Reshaping a nanobody interface against an HMA domain-containing protein

The starting design is a 122-residue nanobody (VHH) that meets its target, an HMA domain-containing protein, with its CDR3 loop and part of its framework. All structures and changes in binding described here are computed predictions, not measurements.

Target sequence, possibly one domain of the protein: MKNIILILMVSFLGLSMNAQEVKKNKNAQYTIEVNGNCKQCQKRIQKAALSVSGVKQASWSIETHRLKFILNEEKNTVVNVEKAIAKVGHDTEAVKANINDYDNLHTCCKYER

Starting design: QVQLQESGGGLVQPGGSLRLSCAASGFTFGIAYMYWVRQAPGEGREWVSVITARSGSTYYADSVKGRFTIARDNVKNTLYLLMDSLKSDDTAVYYCAALVPEPGSPEYYYHWGQGTQVTVSS

Predicted structure:
């Protein structure tokens, strides 16, 4: 009992030290590259970004291949937005889509990668 | 002029340890999300770890959790990746990246270093 309590207390303190209070921006603005080529891509990318808790706005440009989004950093991180977009077949700047997810895109949406 | 320079890569045996460093300049280091991303030969980029701005909450890919530690020194403007229990699957070029605004812009963009090679081989 005593040794188990000590081990748990040390583990909890370690977690608390790693989770130091961080002032997070509730309306952080990001612009990242996201591959795609058409209006169907635009809808899919924006829907995937908006499905992530804390994303308030998402606009992807067909012309520039850039996704501009607003994120509440208290709820999520940029990498989780990128993972959600990659899961629907679209490469992001830091996270590439799996080949199976890319291959599931319609022919008109298959961008060069 | 954002600049990121990785160092500390090399050849190591399985089970070994390495520390990667990334020297940063040209931006306010303490407000940046800082990343490690790796790329094995013939593969896409794989996100490894991120440390958030200021106090630095840390997040890891499942493939490295419990083995790798990301850390930042906001005085020296240096990002670290401490890698323990290395496996052959960890062989890759490791890139440092920063998510920061360009000068004169309120919007945050990725900036990438040149990479440092880590090879885990018996």
């Amino acid at each position: 009992m005593k040794n188990i309590i000590l081990i748990l207390m040390v583990s909890f303190l370690g977690l608390s030290m790693n989770a130091q209070e961080v002032k997070k921006n509730k309306n952080a603005q990001y612009t990242i590259e996201v591959n795609g080529n058409c209006k169907q891509c635009q809808k899919r990318i924006q829907k995937a970004a908006l499905s992530v808790s804390g994303v308030k706005q998402a606009s992807w440009s067909i012309e520039t291949h850039r996704l501009k989004f607003i994120l509440n950093e208290e709820k999520n991180t940029v990498v989780n937005v990128e993972k959600a977009i990659a899961k629907v077949g679209h490469d992001t700047e830091a996270v590439k889509a799996n080949i199976n997810d890319y291959d599931n895109l319609h022919t008109c949406c298959k961008y060069e990668r | 002029q954002v600049q990121l320079q990785e160092s500390g890569g090399g050849l190591v045996q399985p089970g070994g340890s390495l520390r990667l460093s990334c020297a940063a300049s040209g931006f306010t280091f303490g407000i940046a999300y800082m990343y490690w991303v790796r790329q094995a030969p013939g593969e896409g980029r794989e996100w490894v770890s991120v440390i958030t701005a200021r106090s630095g909450s840390t997040y890891y890919a499942d493939s490295v959790k419990g083995r790798f530690t990301i850390a930042r020194d906001n005085v020296k403007n240096t990002l670290y990746l401490l890698m323990d229990s290395l496996k052959s699957d960890d062989t890759a070029v490791y890139y440092c990246a920063a998510l920061v605004p360009e000068p004169g812009s309120p919007e945050y963009y990725y900036h990438w270093g040149q990479g440092t090679q880590v090879t885990v081989s018996s």

Numbering runs sequentially along each chain, without an antibody scheme. In the binder's CDR3, Tyr108 pairs its backbone with target strand residues Gln29 and Thr31 and rests against target Tyr30. Binder Glu107 hydrogen-bonds to target Thr31 and forms a salt bridge with target Lys68, while binder Tyr109 also touches that threonine. Binder Tyr110 lies against target Ile32, Glu82, Glu93 and Ala94, hydrogen-bonding to Glu82, and binder Leu99 meets target Tyr30 and Val78. From the framework, Trp47 covers target Val79, Lys83 and Val95, and Trp112 touches target Glu93.

Each design is built from and compared with the baseline, the best design so far.

1. The replacement p.Ala53Gln, in CDR2, is predicted to stabilize the complex. Alanine has no lasting contact with the target, whereas glutamine reaches Val22 in a target loop as the binder shifts. The longer side chain probably helps by covering surface beyond a methyl group's reach. This design becomes the baseline.

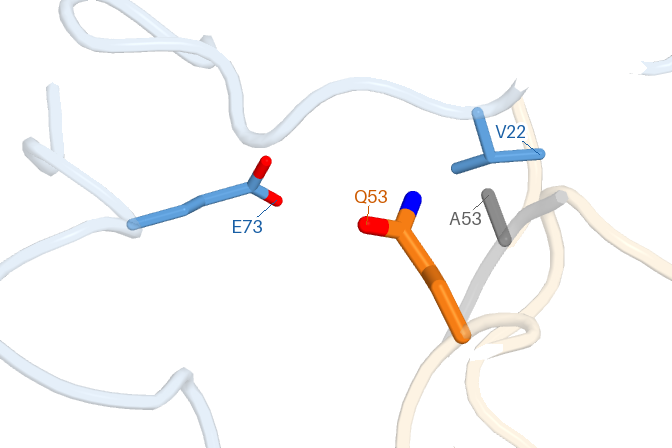
The p.Ala53Gln replacement near target Val22 and Glu73, with the old side chain gray, the new one orange and target residues blue. In every panel, a dashed line is a polar contact in that particular model; the text follows the consensus of the predictions, so the two can differ.

2. With p.Val50Tyr in CDR2 and p.Glu107Leu in CDR3, the modelled interaction gets weaker. The binder moves, and its Tyr50 keeps valine's contact with target Val79 while adding a hydrogen bond to target Thr77. Leu107 still touches target Gln29, but its hydrocarbon side chain cannot reproduce glutamate's bonds to target Thr31 and Lys68. That loss may outweigh the gain, although either replacement could be responsible.

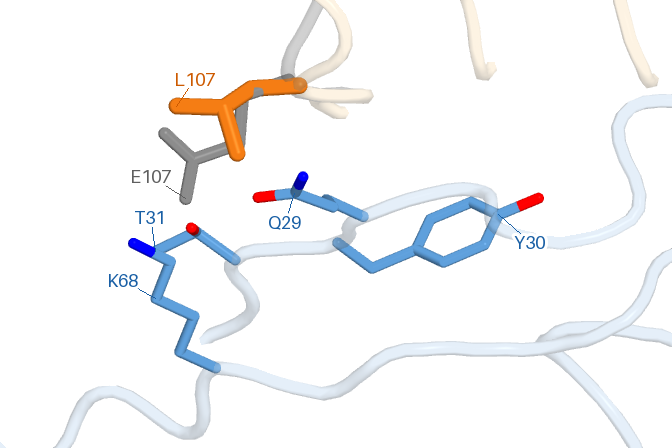
The p.Glu107Leu replacement with target Gln29, Tyr30, Thr31 and Lys68.

3. Together, p.Tyr108Phe and p.Tyr109Phe are expected to reduce affinity. Each removes only a hydroxyl from a CDR3 ring. Binder Phe108 retains the backbone pairing and the contact with target Tyr30, and binder Phe109 still touches target Thr31. The pose changes, but these preserved contacts do not explain the result.

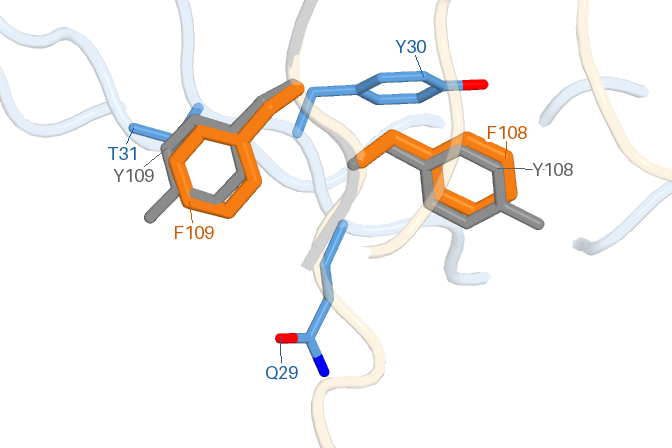
The p.Tyr108Phe and p.Tyr109Phe replacements beside target Gln29, Tyr30 and Thr31, with the old binder overlaid on the new pose.

4. A design combining p.Tyr33Asn, p.Glu107Met and p.Tyr110His is much less likely to bind, by the model. It cannot be placed reliably, so its new contacts are unknown. In the baseline, Tyr33 of CDR1 hydrogen-bonds to target Glu73, binder Glu107 pairs with target Lys68, and binder Tyr110 spans a target strand, helix and loop. Disturbing all these sites may remove too much support.

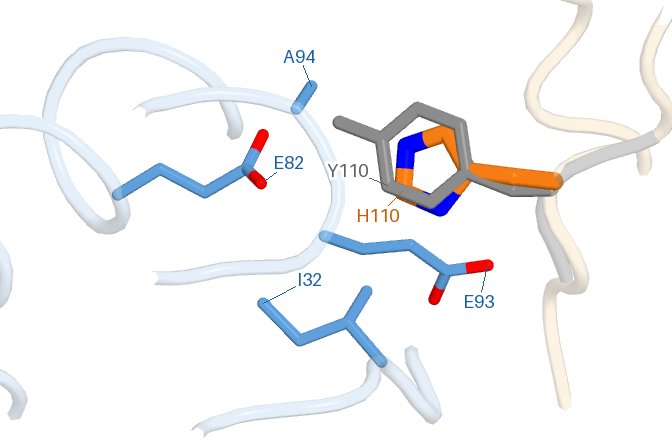
The p.Tyr110His replacement, overlaid on the baseline pose, with target Ile32, Glu82, Glu93 and Ala94.

5. Carrying p.Glu107Arg alone, the nanobody is predicted to bind worse. Arginine touches target Thr31, but loses glutamate's hydrogen bond and salt bridge and brings positive charge near target Arg66. In the shifted pose, binder Tyr33 no longer rests against target Glu73, binder Tyr108 loses its backbone bond to target Gln29, and binder Tyr110 leaves target Ile32. Repulsion plausibly contributes to this wider loosening.

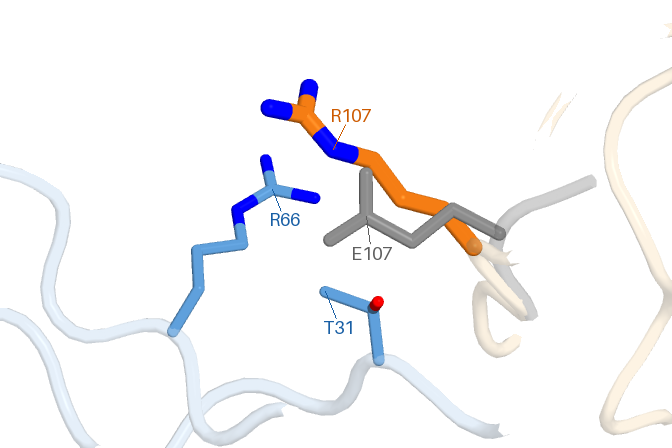
The p.Glu107Arg replacement near target Thr31 and Arg66, with the old binder overlaid on the new pose.

6. At the same position, p.Glu107Pro is predicted to destabilize the complex. Proline sits against target Thr31 but has no polar side-chain group to bond with it or with target Lys68. The binder resettles so that its Tyr33 meets target Thr77, which apparently does not make up for the missing polar bonds.

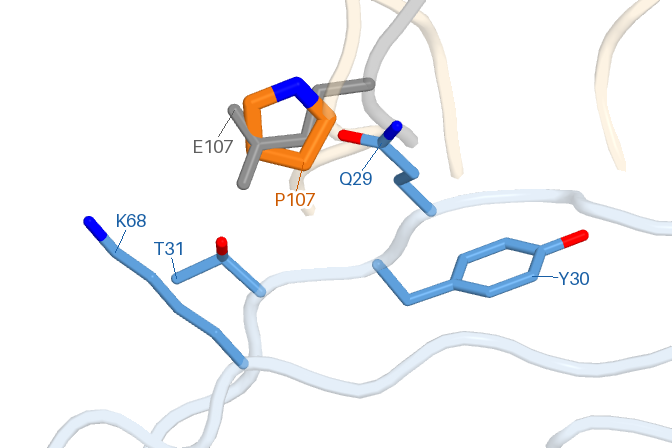
The p.Glu107Pro replacement with target Gln29, Tyr30, Thr31 and Lys68.

7. The combination of p.Arg54Thr, p.Tyr108Trp and p.Tyr110Asn is expected to reduce affinity greatly. No dependable arrangement emerges. Previously, Arg54 of CDR2 touches target Val22, and the binder's two tyrosines lie along the target strand and beside target Ile32. Tryptophan might crowd the strand, while asparagine gives up a broad aromatic face, but the effects cannot be separated.

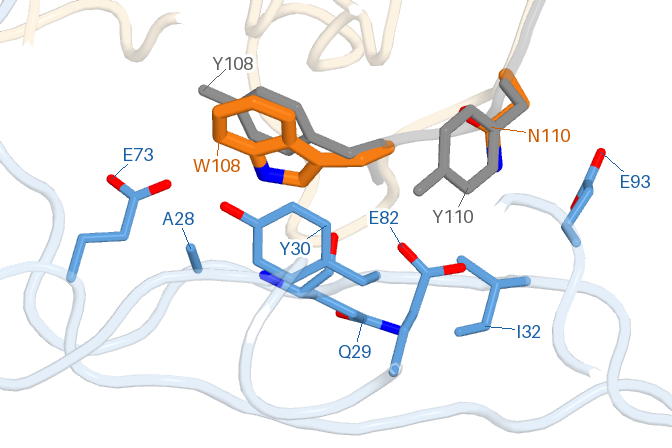
The p.Tyr110Asn and p.Tyr108Trp replacements, overlaid on the baseline pose, with target residues including Gln29, Tyr30, Ile32 and Glu82.

8. After p.Tyr33Asn, p.Tyr59His and p.Tyr110Asn, the modelled interaction gets far weaker, and the binder's position is uncertain. Tyr59 in CDR2 only grazes target Thr77 in the baseline, whereas the other two tyrosines supply packing and hydrogen bonds at target Glu73 and Glu82. Shrinking those rings to small amides seems the likelier cause.

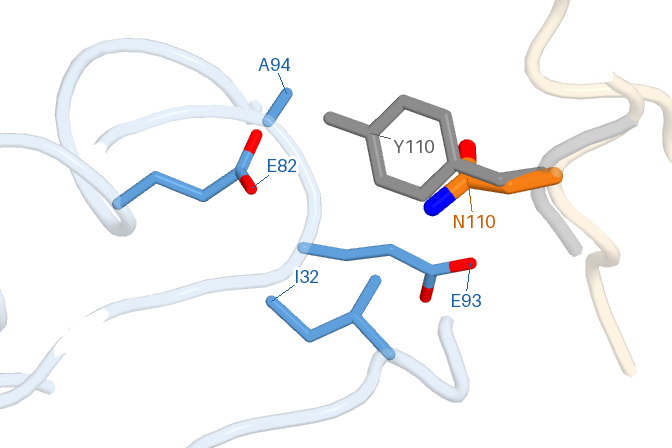
The p.Tyr110Asn replacement, overlaid on the baseline pose, with target Ile32, Glu82, Glu93 and Ala94.

9. Back in CDR2, p.Gln53Arg is predicted to destabilize the complex. Glutamine's contact with target Val22 gives way to a salt bridge with target Glu73, and as the binder moves, its Tyr33 loses both packing and hydrogen bonding with that glutamate. Arginine appears to compete for an occupied partner. A new salt bridge has to be weighed against whatever it displaces.

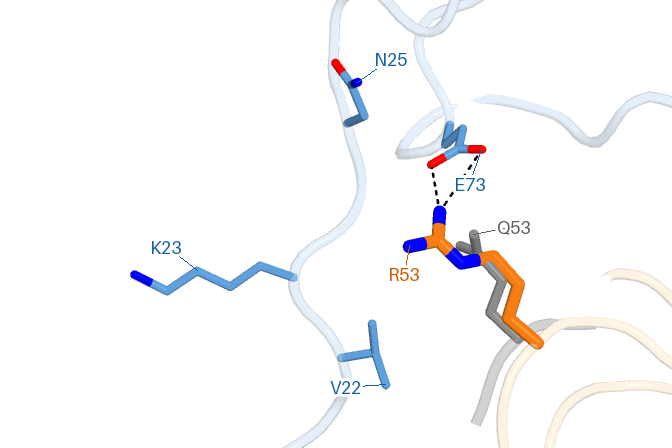
The p.Gln53Arg replacement with target Val22, Lys23, Asn25 and Glu73.

10. With p.Thr52Ser, p.Tyr108Glu and p.Tyr109Met, the nanobody is predicted to bind much worse, and the model cannot settle its placement. Thr52 of CDR2 merely brushes target Thr77 beforehand, while the tyrosines lie against target Tyr30 and Thr31. Glutamate can make backbone bonds too, so the trouble may be the loss of rings that support the strand pairing.

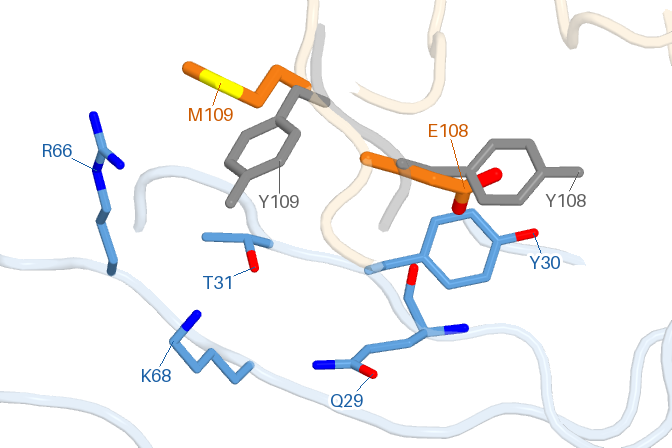
The p.Tyr108Glu and p.Tyr109Met replacements, overlaid on the baseline pose, with target Gln29, Tyr30, Thr31, Arg66 and Lys68.

11. Pairing p.Val50Ile with p.Tyr110His makes the design far less likely to bind, by the model. There is no trustworthy structure to inspect. Isoleucine modestly enlarges the nonpolar side chain facing target Val79, while histidine offers a smaller, more polar ring where tyrosine meets target Ile32 and Ala94. Histidine is the stronger suspect, though it is not tested alone.

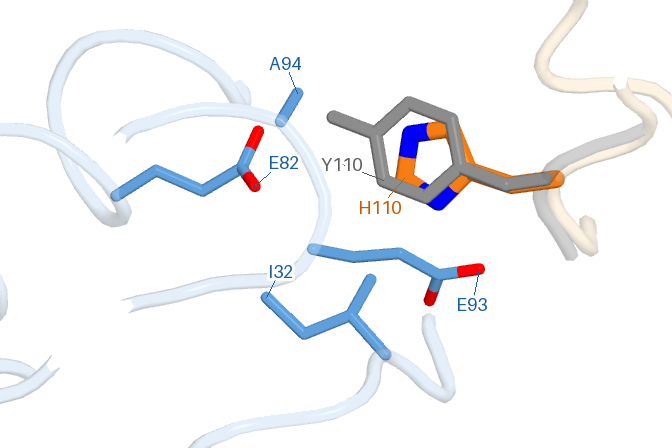
The p.Tyr110His replacement among target Ile32, Glu82, Glu93 and Ala94, overlaid on the baseline pose.

12. The replacements p.Tyr35Trp, p.Glu107His and p.Tyr109Asp leave predicted affinity about the same. In CDR1, Trp35 keeps tyrosine's contacts with target Val79 and Ala94 and adds target Glu82 and Val95. Binder His107 bonds to target Gln29 instead of Thr31 and Lys68, and binder Asp109 trades contact with target Thr31 for a salt bridge to target Arg66. As the pose adjusts, binder Tyr33 leaves target Glu73, and binder Tyr59 takes over from Trp47 at target Val79. Gains and losses seem to cancel, and the baseline stands.

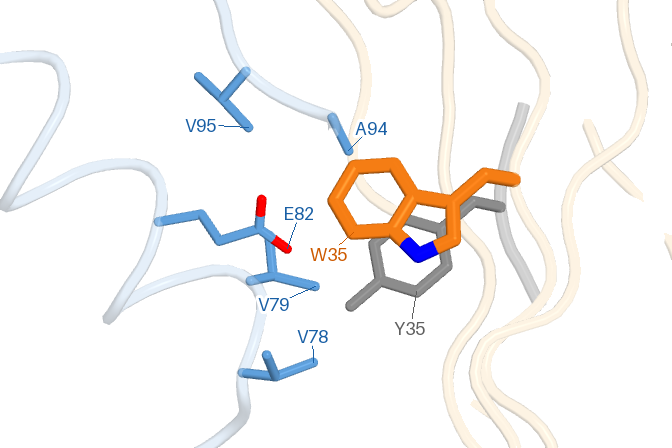
The p.Tyr35Trp replacement with target Val78, Val79, Glu82, Ala94 and Val95.

13. The combination of p.Arg54Met, p.Glu107Arg and p.Tyr110Phe is expected to enhance affinity greatly. Binder Met54 preserves the contact with target Val22. In a shifted pose, binder Arg107 lacks the old salt bridge but lies along the target strand, hydrogen-bonding to its Gln29, Thr31 and the backbone of Tyr30. Binder Phe110 keeps tyrosine's packing without the hydroxyl bond to target Glu82, which now bonds to binder Tyr35. Binder Tyr33 loses its packing against target Glu73. Since arginine alone is unfavorable in design 5, its effect probably depends on the accompanying replacements. All three enter the baseline.

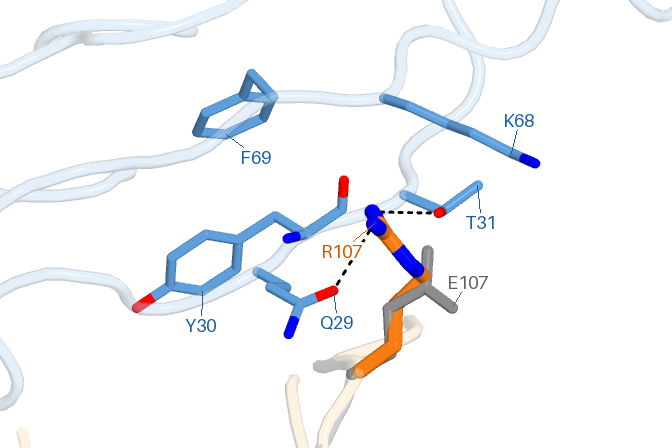
The p.Glu107Arg replacement with target Gln29, Tyr30, Thr31, Lys68 and Phe69.

14. With p.Pro103Gln, the modelled interaction is essentially unchanged. Neither residue makes a persistent target contact from this part of CDR3, which suggests that the side chain matters little to the interface. The baseline keeps proline.

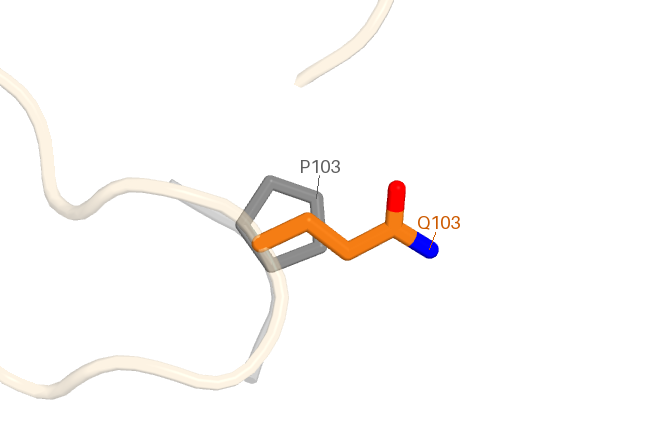
The p.Pro103Gln replacement, with no target residue near enough to draw.

15. Together, p.Tyr33Pro, p.Tyr35Leu and p.Tyr108Phe are predicted to destabilize the complex severely, leaving its geometry unresolved. The two CDR1 replacements remove the hydroxyls available to target Glu73 and Glu82, and proline may also distort the backbone. The third alters the ring beside target Tyr30. Any of them could contribute.

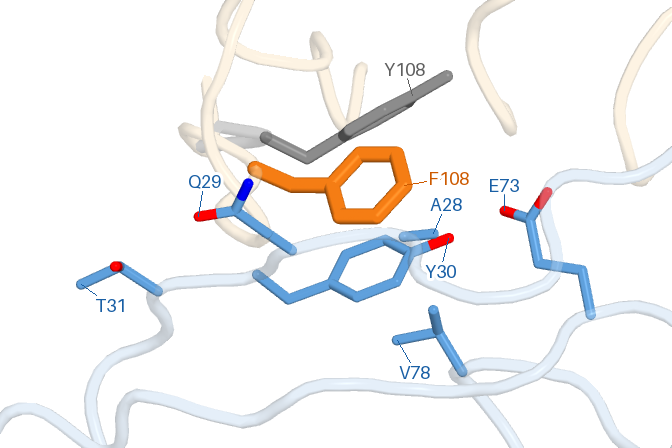
The p.Tyr108Phe replacement, overlaid on the baseline pose, with target residues including Gln29, Tyr30, Thr31 and Glu73.

16. On its own, p.Tyr35Arg makes the nanobody much less likely to bind, by the model. The baseline tyrosine bonds to target Glu82 and touches target Ala94. Arginine could in principle pair with the glutamate, yet no reliable complex results. This site probably suits a rigid aromatic ring better than a flexible, charged chain that is costly to take out of water.

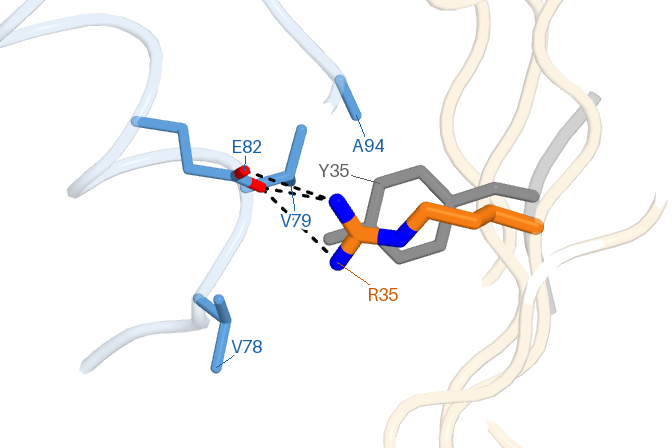
The p.Tyr35Arg replacement with target Val78, Val79, Glu82 and Ala94.

17. The reversion p.Phe110Tyr is expected to reduce affinity sharply. The ring keeps the same neighbors and regains its hydrogen bond to target Glu82. Elsewhere, framework Arg45 gains a bond to the backbone of target Glu93, while binder Arg107 loses its bond to target Thr31. This isolates a strong predicted preference for phenylalanine in this background. Burying the hydroxyl may cost more than its bond returns, though the contacts hardly explain so large a change.

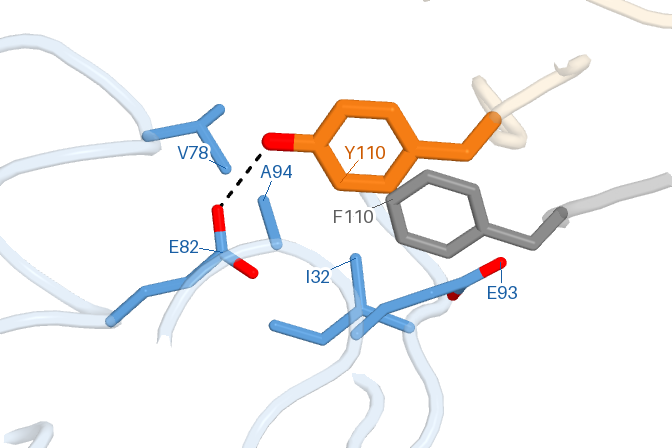
The p.Phe110Tyr replacement with target Ile32, Val78, Glu82, Glu93 and Ala94.

18. With p.Phe29Ala in CDR1 and p.Arg107Ser in CDR3, the modelled interaction gets stronger. Binder position 29 has no regular target contact before or after. Serine gives up much of arginine's packing and its bond to the target backbone, but keeps the hydrogen bonds to target Gln29 and Thr31. Binder Pro106 now touches target Gln29, and binder Tyr33 meets target Thr77 and bonds to the backbone of target Val78. A compact polar residue may let the loops sit closer, although the alanine could also act indirectly. Both are carried forward.

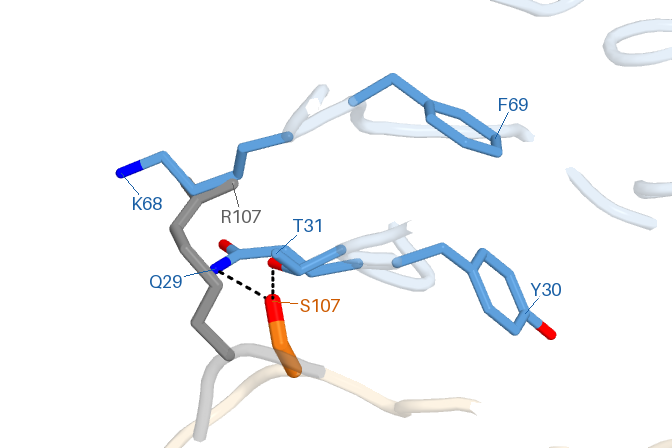
The p.Arg107Ser replacement with target Gln29, Tyr30, Thr31, Lys68 and Phe69.

19. A design carrying p.Ser107Asp and p.Tyr108Asp is predicted to bind far worse, and cannot be positioned with confidence. The replaced residues hold the target strand from Gln29 to Thr31 through hydrogen bonds and ring packing. Adjacent aspartates remove the serine hydroxyl and the aromatic ring and may repel each other, plausibly unsettling that pairing.

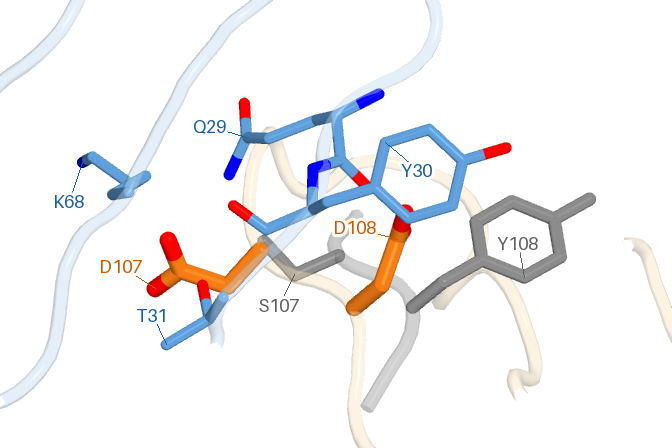
The p.Ser107Asp and p.Tyr108Asp replacements, overlaid on the baseline pose, with target Gln29, Tyr30, Thr31 and Lys68.

Design 18 is the best overall. It has a confidently modelled interface and is predicted to bind far better than the starting design, from which it differs by p.Phe29Ala, p.Ala53Gln, p.Arg54Met, p.Glu107Ser and p.Tyr110Phe.

Final design: QVQLQESGGGLVQPGGSLRLSCAASGFTAGIAYMYWVRQAPGEGREWVSVITQMSGSTYYADSVKGRFTIARDNVKNTLYLLMDSLKSDDTAVYYCAALVPEPGSPSYYFHWGQGTQVTVSS

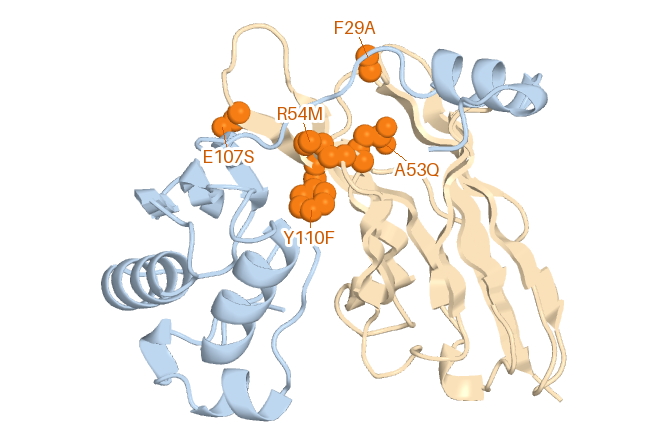
The whole final complex, with the target pale blue, the binder pale orange and side chains that differ from the start as orange spheres.

The predictions favor a binder that pairs CDR3 with the target strand from Gln29 to Thr31 and covers the neighboring helix and loop with aromatic rings. The clearest preference is phenylalanine at binder position 110, against target Ile32, Glu82, Glu93 and Ala94, with binder Tyr35 supplying the hydrogen bond to Glu82. Binder position 107 does best with a side chain that bonds to target Gln29 and Thr31, as serine does, and needs no salt bridge. Tyrosines remain favored at binder positions 108 and 109 along the strand, and at 33 beside target Glu73.

Around this core, binder Trp47, Val50, Leu99 and Trp112 provide largely nonpolar packing, though none is varied alone. Near target Val22, glutamine is preferred to alanine or arginine at binder position 53, and methionine is accommodated at 54.

The predictions argue against arginine at binder position 35, proline at 107, and new charges that displace an existing bond or settle beside a like charge such as target Arg66. Histidine or asparagine at binder position 110 and acidic residues at 108 also look best avoided: they appear only alongside other replacements, but every design carrying them is predicted to bind far worse.